Side-chain replacements in an antibody Fv against phosphocarrier protein HPr

The target is phosphocarrier protein HPr from Pseudomonadota: MNKHKASVLMRHEVGLHARPSVKLTKLAKAFESKIDLGLSPDGPWVDAKSIVKVMATKAPKDSTIYFRAEGKDAKAALDALVMLVDGDFQDGP

The starting Fv, numbered sequentially along its heavy chain (HC) and light chain (LC), is: VH: QVQLVQSGAEVKKPGSSVKVSCKASGYNFTSYTLHWVRQAPGQGLEWMGIIYTRGGVQYYNQRFKGRVTITADESTSTAYMELSSLRSEDTAVYYCARFYMKDRYLEYWGQGTLVTVSS VL: DIVMTQTPLSLSVTPGQPASISCRSSQSLVGYKGNTYLHWYLQKPGQSPQLLIYKGSNRASGVPDRFSGSGSGTDFTLKISRVEAEDVGVYYCMQSLQLRLTFGQGTKLEIK

The predicted pose of the binder on its target:
Amino acid sequence: MNKHKASVLMRHEVGLHARPSVKLTKLAKAFESKIDLGLSPDGPWVDAKSIVKVMATKAPKDSTIYFRAEGKDAKAALDALVMLVDGDFQDGP
Amino acid sequence: QVQLVQSGAEVKKPGSSVKVSCKASGYNFTSYTLHWVRQAPGQGLEWMGIIYTRGGVQYYNQRFKGRVTITADESTSTAYMELSSLRSEDTAVYYCARFYMKDRYLEYWGQGTLVTVSS
Amino acid sequence: DIVMTQTPLSLSVTPGQPASISCRSSQSLVGYKGNTYLHWYLQKPGQSPQLLIYKGSNRASGVPDRFSGSGSGTDFTLKISRVEAEDVGVYYCMQSLQLRLTFGQGTKLEIK
Repeated sequence: MNKHKASVLMRHEVGLHARPSVKLTKLAKAFESKIDLGLSPDGPWVDAKSIVKVMATKAPKDSTIYFRAEGKDAKAALDALVMLVDGDFQDGP
Repeated sequence: QVQLVQSGAEVKKPGSSVKVSCKASGYNFTSYTLHWVRQAPGQGLEWMGIIYTRGGVQYYNQRFKGRVTITADESTSTAYMELSSLRSEDTAVYYCARFYMKDRYLEYWGQGTLVTVSS
Repeated sequence: DIVMTQTPLSLSVTPGQPASISCRSSQSLVGYKGNTYLHWYLQKPGQSPQLLIYKGSNRASGVPDRFSGSGSGTDFTLKISRVEAEDVGVYYCMQSLQLRLTFGQGTKLEIK
């Protein structure tokens, strides 16, 4: 119930610019758990619920996005975020 | 046992709205997302949208041009789908279904709600 | 949207004979970790859809072993080794690589 980690390949052509970052942070905010995002397995980490910090990672196409989360809904949160990235942020306009 | 029980059939006039309910039981309502899928007579399945029942975040199929609203009431373990500005083309059976996020499939389905739109 | 195309749209099969249904997607359904997010459903007459095969080839609980799924990338096949009367209904493939789920048109299976 406590801590979970996940990773996913960034296939999105322009990486984590404003629009994908809005979609990612909107989804992350739906979950109670603390959620961090990084570009390496051991960080550094940023708050996945902060659009400013997520955009600042400048994660490019073909980079691996790492998530970690802690809380009772952490596994559900990470599964949802992986699906969003894996599907190239195609959740609607 | 997991169950999704939907509200009964409705007959509506064009231009009106319909709100279909989906009462969940047998599981922790906020631990799973719910999808809405419709099926016009003799036609295939069409995805309408999803609600993350924890937090109330929704995503919609834009084919409905903002006519769909999906909500959830945690206190009653009930999700709702409202479709406005009804047209005859909206005649369909409407399903709610529980999504298994790990393997990403629709696991349990409601019994369906027939909505008939006719003048 | 990922377009899912099923063929044939209908089948009429003598009991005991095999059946085969094709599903083709407009793009690969393979996720980052190599999972294939293609599923098969059966909708029996008057019923809600029910899961048959998940992630390309895994049978759902309670599904007889005469049902099998295969394929990769964009081309998928559902096979029934020996059709029985209870197999009548409409078969759908569905992709869940993207959150916006899409279904094939359906294949209606009837008994001759």

The structures and binding effects described here may be plausible, but all are computed rather than measured.

The predicted outcome of HC Y52F is a gain in binding to the target. In CDR-H2, the tyrosine lies against target L27, F31 and A80, and the phenylalanine stays on F31 and A80. That patch is nonpolar, so it presumably suits a ring with no hydroxyl to bury. The gain comes even though HC M101 leaves target M83 and LC K33 loses its hydrogen bond to target S7. This mutant becomes the parent, the design on which further replacements are made.

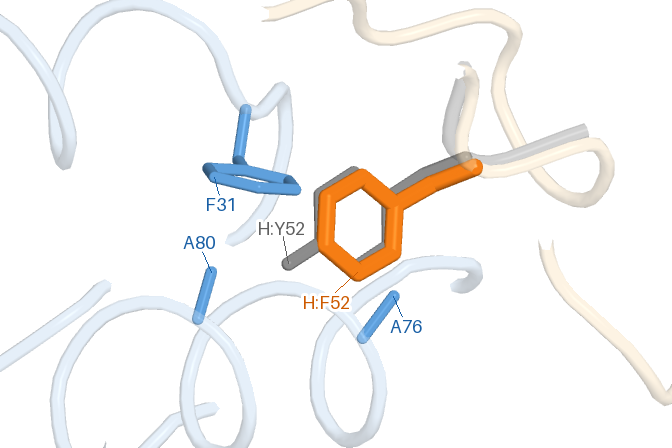
HC Y52F near target F31, A76 and A80, with the old binder laid onto the new pose, the old side chain gray, the new one orange and target residues blue. Here and below, any dashes link polar atoms that lie close in one sampled model; the text follows the consensus of the predictions, so the two can differ.

When you put HC S31L and LC L99I into the parent, predicted affinity rises. The CDR-H1 serine has no lasting partner, whereas leucine reaches target D73. In CDR-L3, isoleucine keeps the contact with target M83, adds L84 and makes a backbone hydrogen bond to Q90. Both sites seem to fit more closely, so either could account for the gain, and both replacements are carried forward.

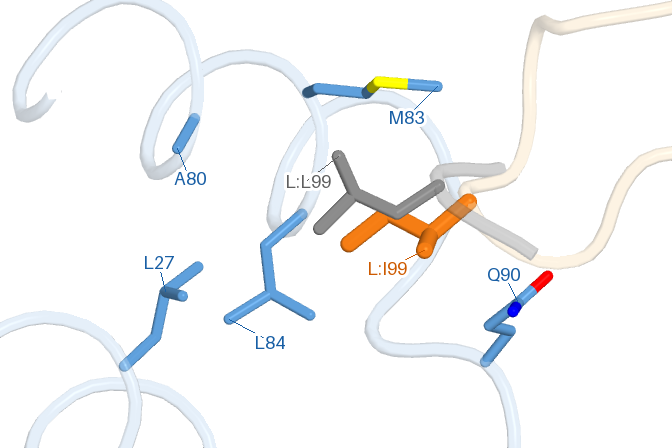
LC L99I with target L27, A80, M83, L84 and Q90.

Within the binder, the pairing of HC Y59T and LC Y32R sharply decreases modelled affinity. HC Y59, in CDR-H2, only grazes target K23, L27 and L84, and the threonine sits against D91 and G92 instead. LC Y32, in CDR-L1, lies along the target strand at S7, V8 and L9 and has a backbone hydrogen bond to D86. Arginine gives up S7 and that bond, and LC Q98 loses its hydrogen bond to the backbone of target G87. A flexible, charged chain may cover the strand less well than a flat ring, though the threonine could also be costly. The parent stays.

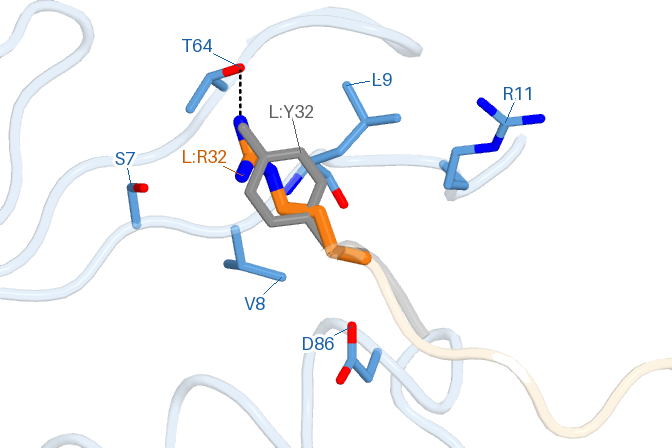
LC Y32R beside target S7, V8, L9, R11, T64 and D86.

Taken as a pair, HC L31N and HC G55Q are predicted to bind the Fv to its target less tightly than the parent's residues do. Asparagine loses the leucine's contact with target D73. In CDR-H2, glutamine rests on target A30 and F31, where glycine merely brushes A30, but HC R54 now comes close to the like charge of target K72. The lost packing and this repulsion may outweigh the added contact, and neither replacement is kept.

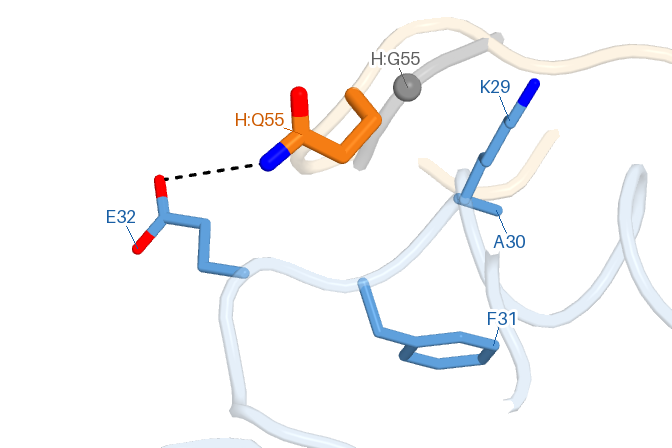
HC G55Q with target K29, A30, F31 and E32.

LC V30L in the binder is predicted to be on par with the parent. This CDR-L1 residue hydrogen-bonds to target R11 through the backbone, whether it is valine or leucine, which probably explains why an extra side-chain carbon matters so little. Valine is retained.

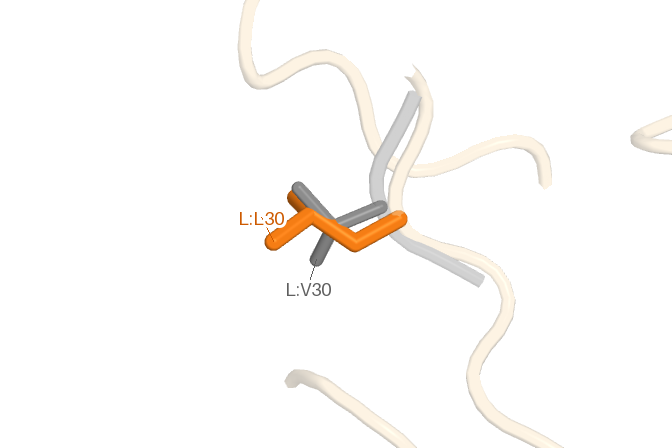
LC V30L, with no target residue near enough to be drawn.

The LC R100L mutant's computed affinity sinks below the parent's. The CDR-L3 arginine leans on target Q90 and hydrogen-bonds to the backbone of D91. Leucine does neither, preserving only a backbone hydrogen bond to Q90, and LC Y32 also slips off target S7. This polar target loop appears to prefer a long hydrogen-bond donor to a hydrocarbon, and the arginine stays.

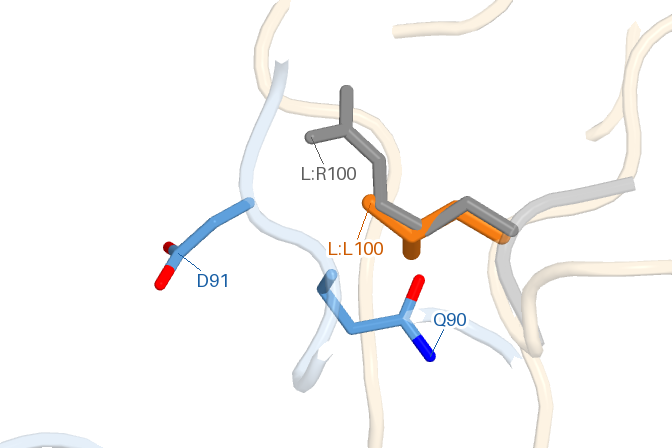
LC R100L next to target Q90 and D91.

The expected outcome of HC Y59I with LC I99V is a loss of binding. Isoleucine at HC 59 finds nothing to replace the tyrosine's glancing contacts with target K23, L27 and L84. Valine at LC 99 holds target M83 but loses L84 and the backbone hydrogen bond to Q90, as if it were too short for the site. Farther off, HC L31 leaves target D73 and LC Q98 loses its bond to target G87. The cost cannot be divided between the replacements, and both are dropped.

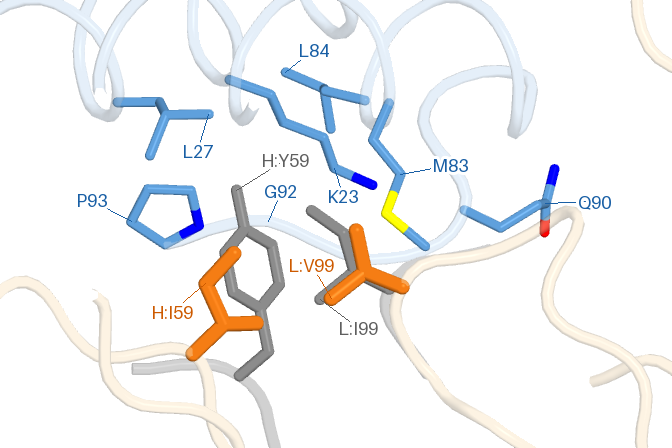
LC I99V and HC Y59I among target K23, L27, M83, L84, Q90, G92 and P93.

When you put HC L31S and HC R104N into the parent, predicted affinity falls steeply. In the parent, HC L31 touches target D73, while HC R104 in CDR-H3 lies over target M83 and D86 and forms a salt bridge with the aspartate. The mutant cannot be placed reliably on the target, so its contacts are unknown. A short, neutral asparagine cannot supply that salt bridge, which is a plausible cost alongside the return to serine at HC 31. The parent is unchanged.

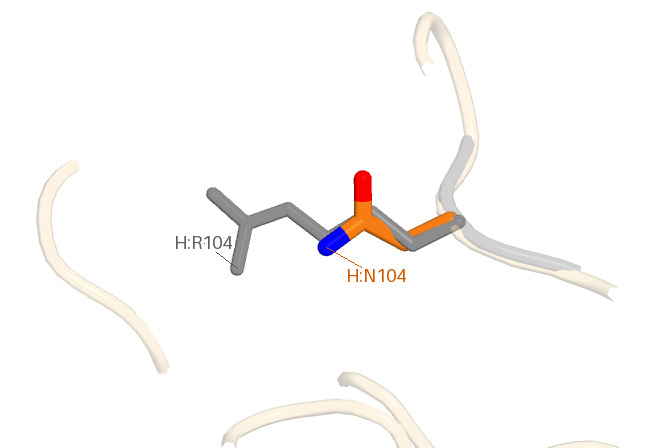
HC R104N, with the old binder laid onto the new pose and no target residue within drawing range.

Within the binder, the combination of HC Y59N and LC S96E greatly decreases computed affinity. Both original residues make only faint contact, the tyrosine with target K23, L27 and L84 and the CDR-L3 serine with M83. The mutant's placement is too uncertain for contacts to explain the result. A carboxylate near the methionine might be unfavorable, but that is conjecture. Neither replacement is kept.

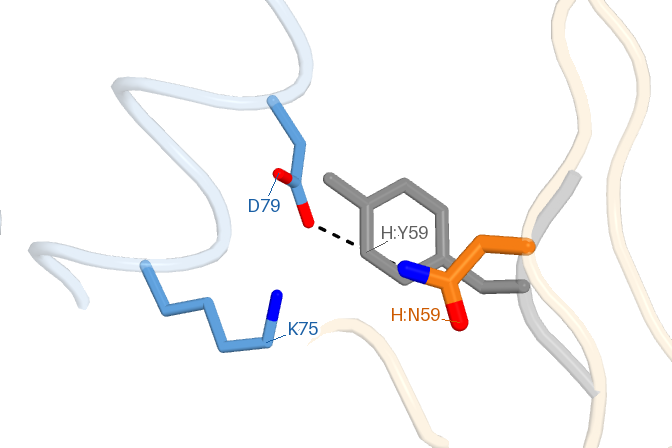
HC Y59N with target K75 and D79, the old binder superposed on the new pose.

Taken as a whole, the mutant with HC R54H and HC M101L may well bind more tightly than the parent, according to the prediction. In CDR-H2, histidine stays against target E32 and trades the arginine's salt bridge for a hydrogen bond. In CDR-H3, leucine keeps target D79 and A80 but touches A76 in place of M83, shifting along the helix. LC Q98 loses its hydrogen bond to target G87. Less flexible side chains may settle here at lower cost, though their separate effects are unknown. This mutant becomes the parent.

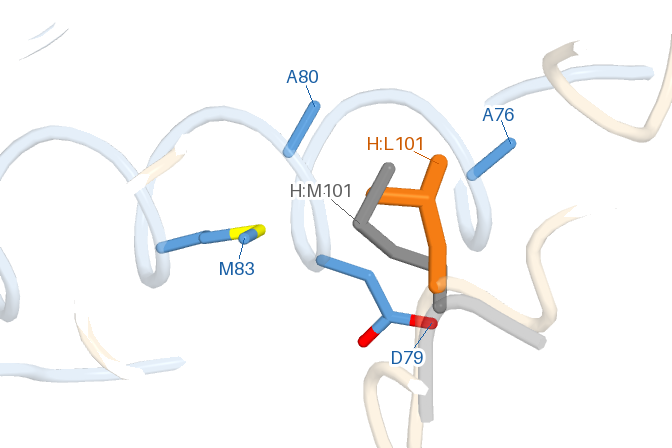
HC M101L against target A76, D79, A80 and M83.

LC Y32F in the binder is likely level with the parent in predicted affinity. Phenylalanine covers target S7, V8 and L9 as tyrosine does and retains the backbone hydrogen bond to D86, so the hydroxyl seems dispensable. HC K102 approaches the like charge of target K75 without an evident net penalty. The parent keeps its tyrosine.

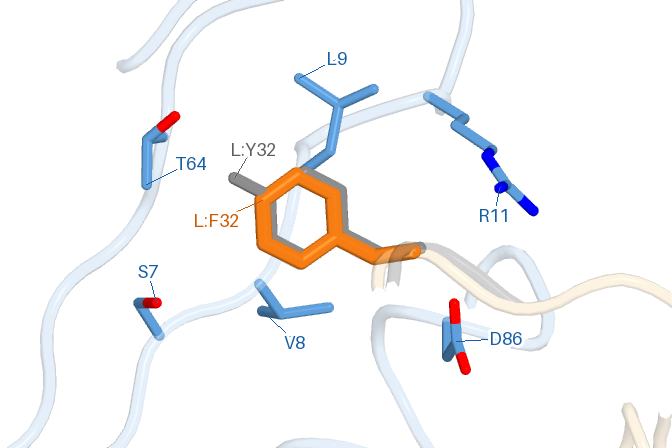
LC Y32F alongside target S7, V8, L9, R11, T64 and D86.

With HC Y105A and LC Q98A, the mutant's modelled affinity drops below the parent's. The CDR-L3 glutamine contacts target G87 and Q90, while alanine reaches only Q90. HC 105, in CDR-H3, has no persistent target contact as either residue. The loss could reflect thinner packing at G87, a role for the tyrosine in supporting its own loop, or both. The pair is set aside.

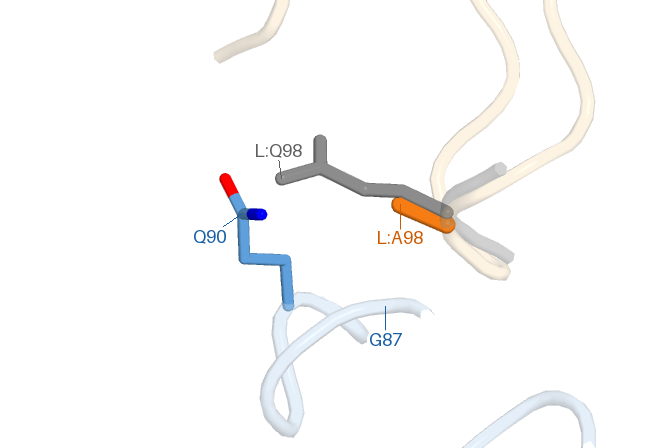
LC Q98A near target G87 and Q90.

The predicted outcome of HC F52L is a loss of binding. In this parent the phenylalanine spans target L27, F31 and A80, but leucine touches only L27. Read with the earlier tyrosine, this suggests that the patch prefers a side chain both broad and wholly nonpolar. Phenylalanine stays.

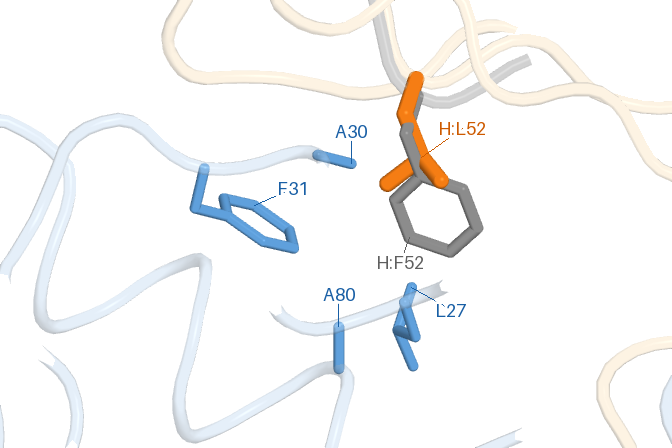
HC F52L with target L27, A30, F31 and A80.

When you put HC R104L and LC I99Y into the parent, expected affinity falls a long way. The original arginine pairs with target D86, the isoleucine contacts L84 and D91, and both rest on M83. No trustworthy arrangement emerges for the mutant complex. Removing the charge and crowding the isoleucine's site with a ring are both reasonable suspects, and neither replacement goes forward.

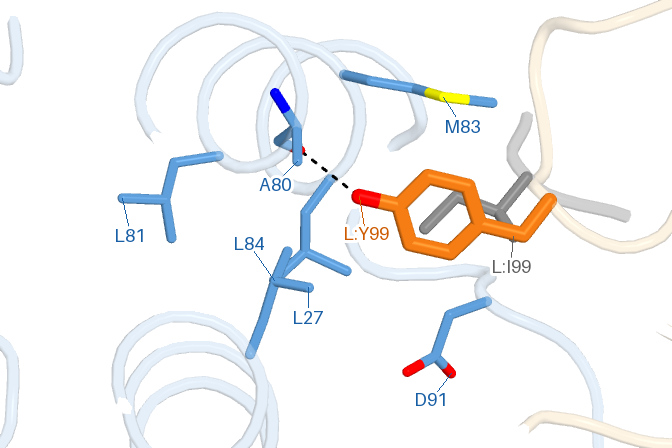
LC I99Y with target L27, A80, L81, M83, L84 and D91.

Within the binder, HC F99A together with LC Y32F strongly decreases predicted affinity. HC F99, in CDR-H3, presses on target M83, and alanine loses that contact. HC R104 also stops packing against target D86, while HC K102 picks up D79. The phenylalanine at LC 32 keeps the tyrosine's contacts and is neutral alone in this same parent, so the damage most likely comes from removing the ring over M83. The parent stands.

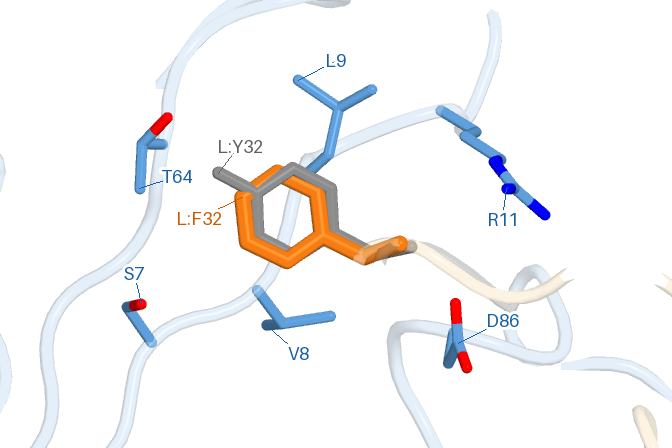
LC Y32F in this double mutant, with target S7, V8, L9, R11, T64 and D86.

Taken together, LC K33Y and LC I99N give a mutant expected to bind less tightly than the parent. In CDR-L1, tyrosine hydrogen-bonds to the backbone of target S7, which the lysine hardly reaches. Asparagine at LC 99 keeps target M83 and D91 but loses L84. Elsewhere, HC V57 gains target K26 and HC R104 loses its packing against D86. A polar amide in a largely hydrophobic site may cost more than the new bond returns, though neither replacement is tested alone. Both are dropped.

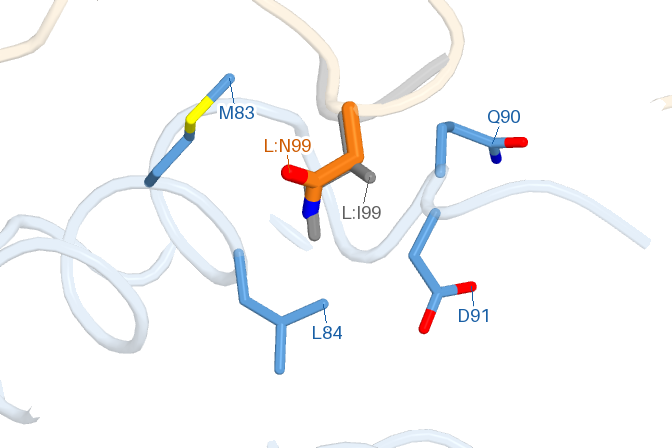
LC I99N beside target M83, L84, Q90 and D91.

LC S96R with LC I99K is predicted to make a far poorer binder than the parent. Arginine settles against target M83, which the serine only skims, and HC L101 also gains contact with it. Lysine, however, abandons the isoleucine's partners, target M83, L84 and D91, for Q90. The nonpolar surface around M83 and L84 probably tolerates these added charges badly, and either could be responsible. The parent is retained.

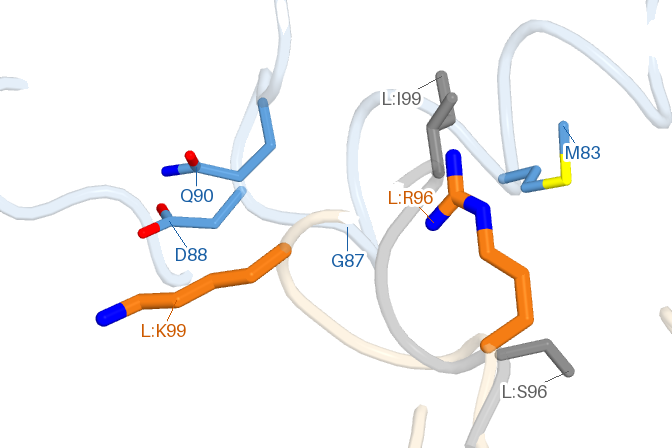
LC I99K and LC S96R with target M83, G87, D88 and Q90, the old binder laid onto the new pose.

The best design, predicted to bind far better than the starting Fv and with a confidently modelled interface, carries HC S31L, HC Y52F, HC R54H, HC M101L and LC L99I: VH: QVQLVQSGAEVKKPGSSVKVSCKASGYNFTLYTLHWVRQAPGQGLEWMGIIFTHGGVQYYNQRFKGRVTITADESTSTAYMELSSLRSEDTAVYYCARFYLKDRYLEYWGQGTLVTVSS VL: DIVMTQTPLSLSVTPGQPASISCRSSQSLVGYKGNTYLHWYLQKPGQSPQLLIYKGSNRASGVPDRFSGSGSGTDFTLKISRVEAEDVGVYYCMQSLQIRLTFGQGTKLEIK

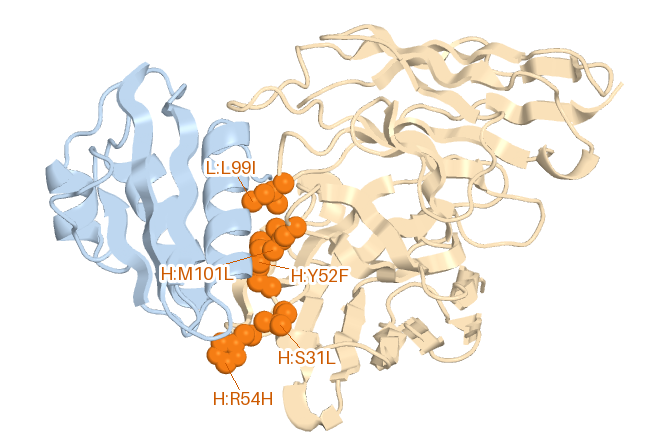
The whole final complex, with the target pale blue, the binder pale orange and side chains that differ from the start as orange spheres.

The predictions favor close nonpolar packing on the target's helices. The clearest preferences are phenylalanine at HC 52, over target L27, F31 and A80, and the ring of HC F99 on target M83. Paired replacements also support isoleucine at LC 99 against target M83 and L84, leucine at HC 101 along target A76, D79 and A80, and leucine at HC 31 beside target D73.

Around that core, the favored design keeps HC R104 paired with target D86, and LC Q98 and LC R100 along the target stretch from G87 to G92. Histidine at HC 54 can serve target E32 without a salt bridge, and either tyrosine or phenylalanine at LC 32 covers the target strand from S7 to L9.

The predictions argue against shrinking the rings at HC 52 and HC 99 or putting leucine at LC 100. Less certainly, because the evidence comes from double mutants, they also disfavor replacing HC Y59 or HC R104, adding charge at LC 32 or LC 96, and making LC 99 smaller, aromatic or polar.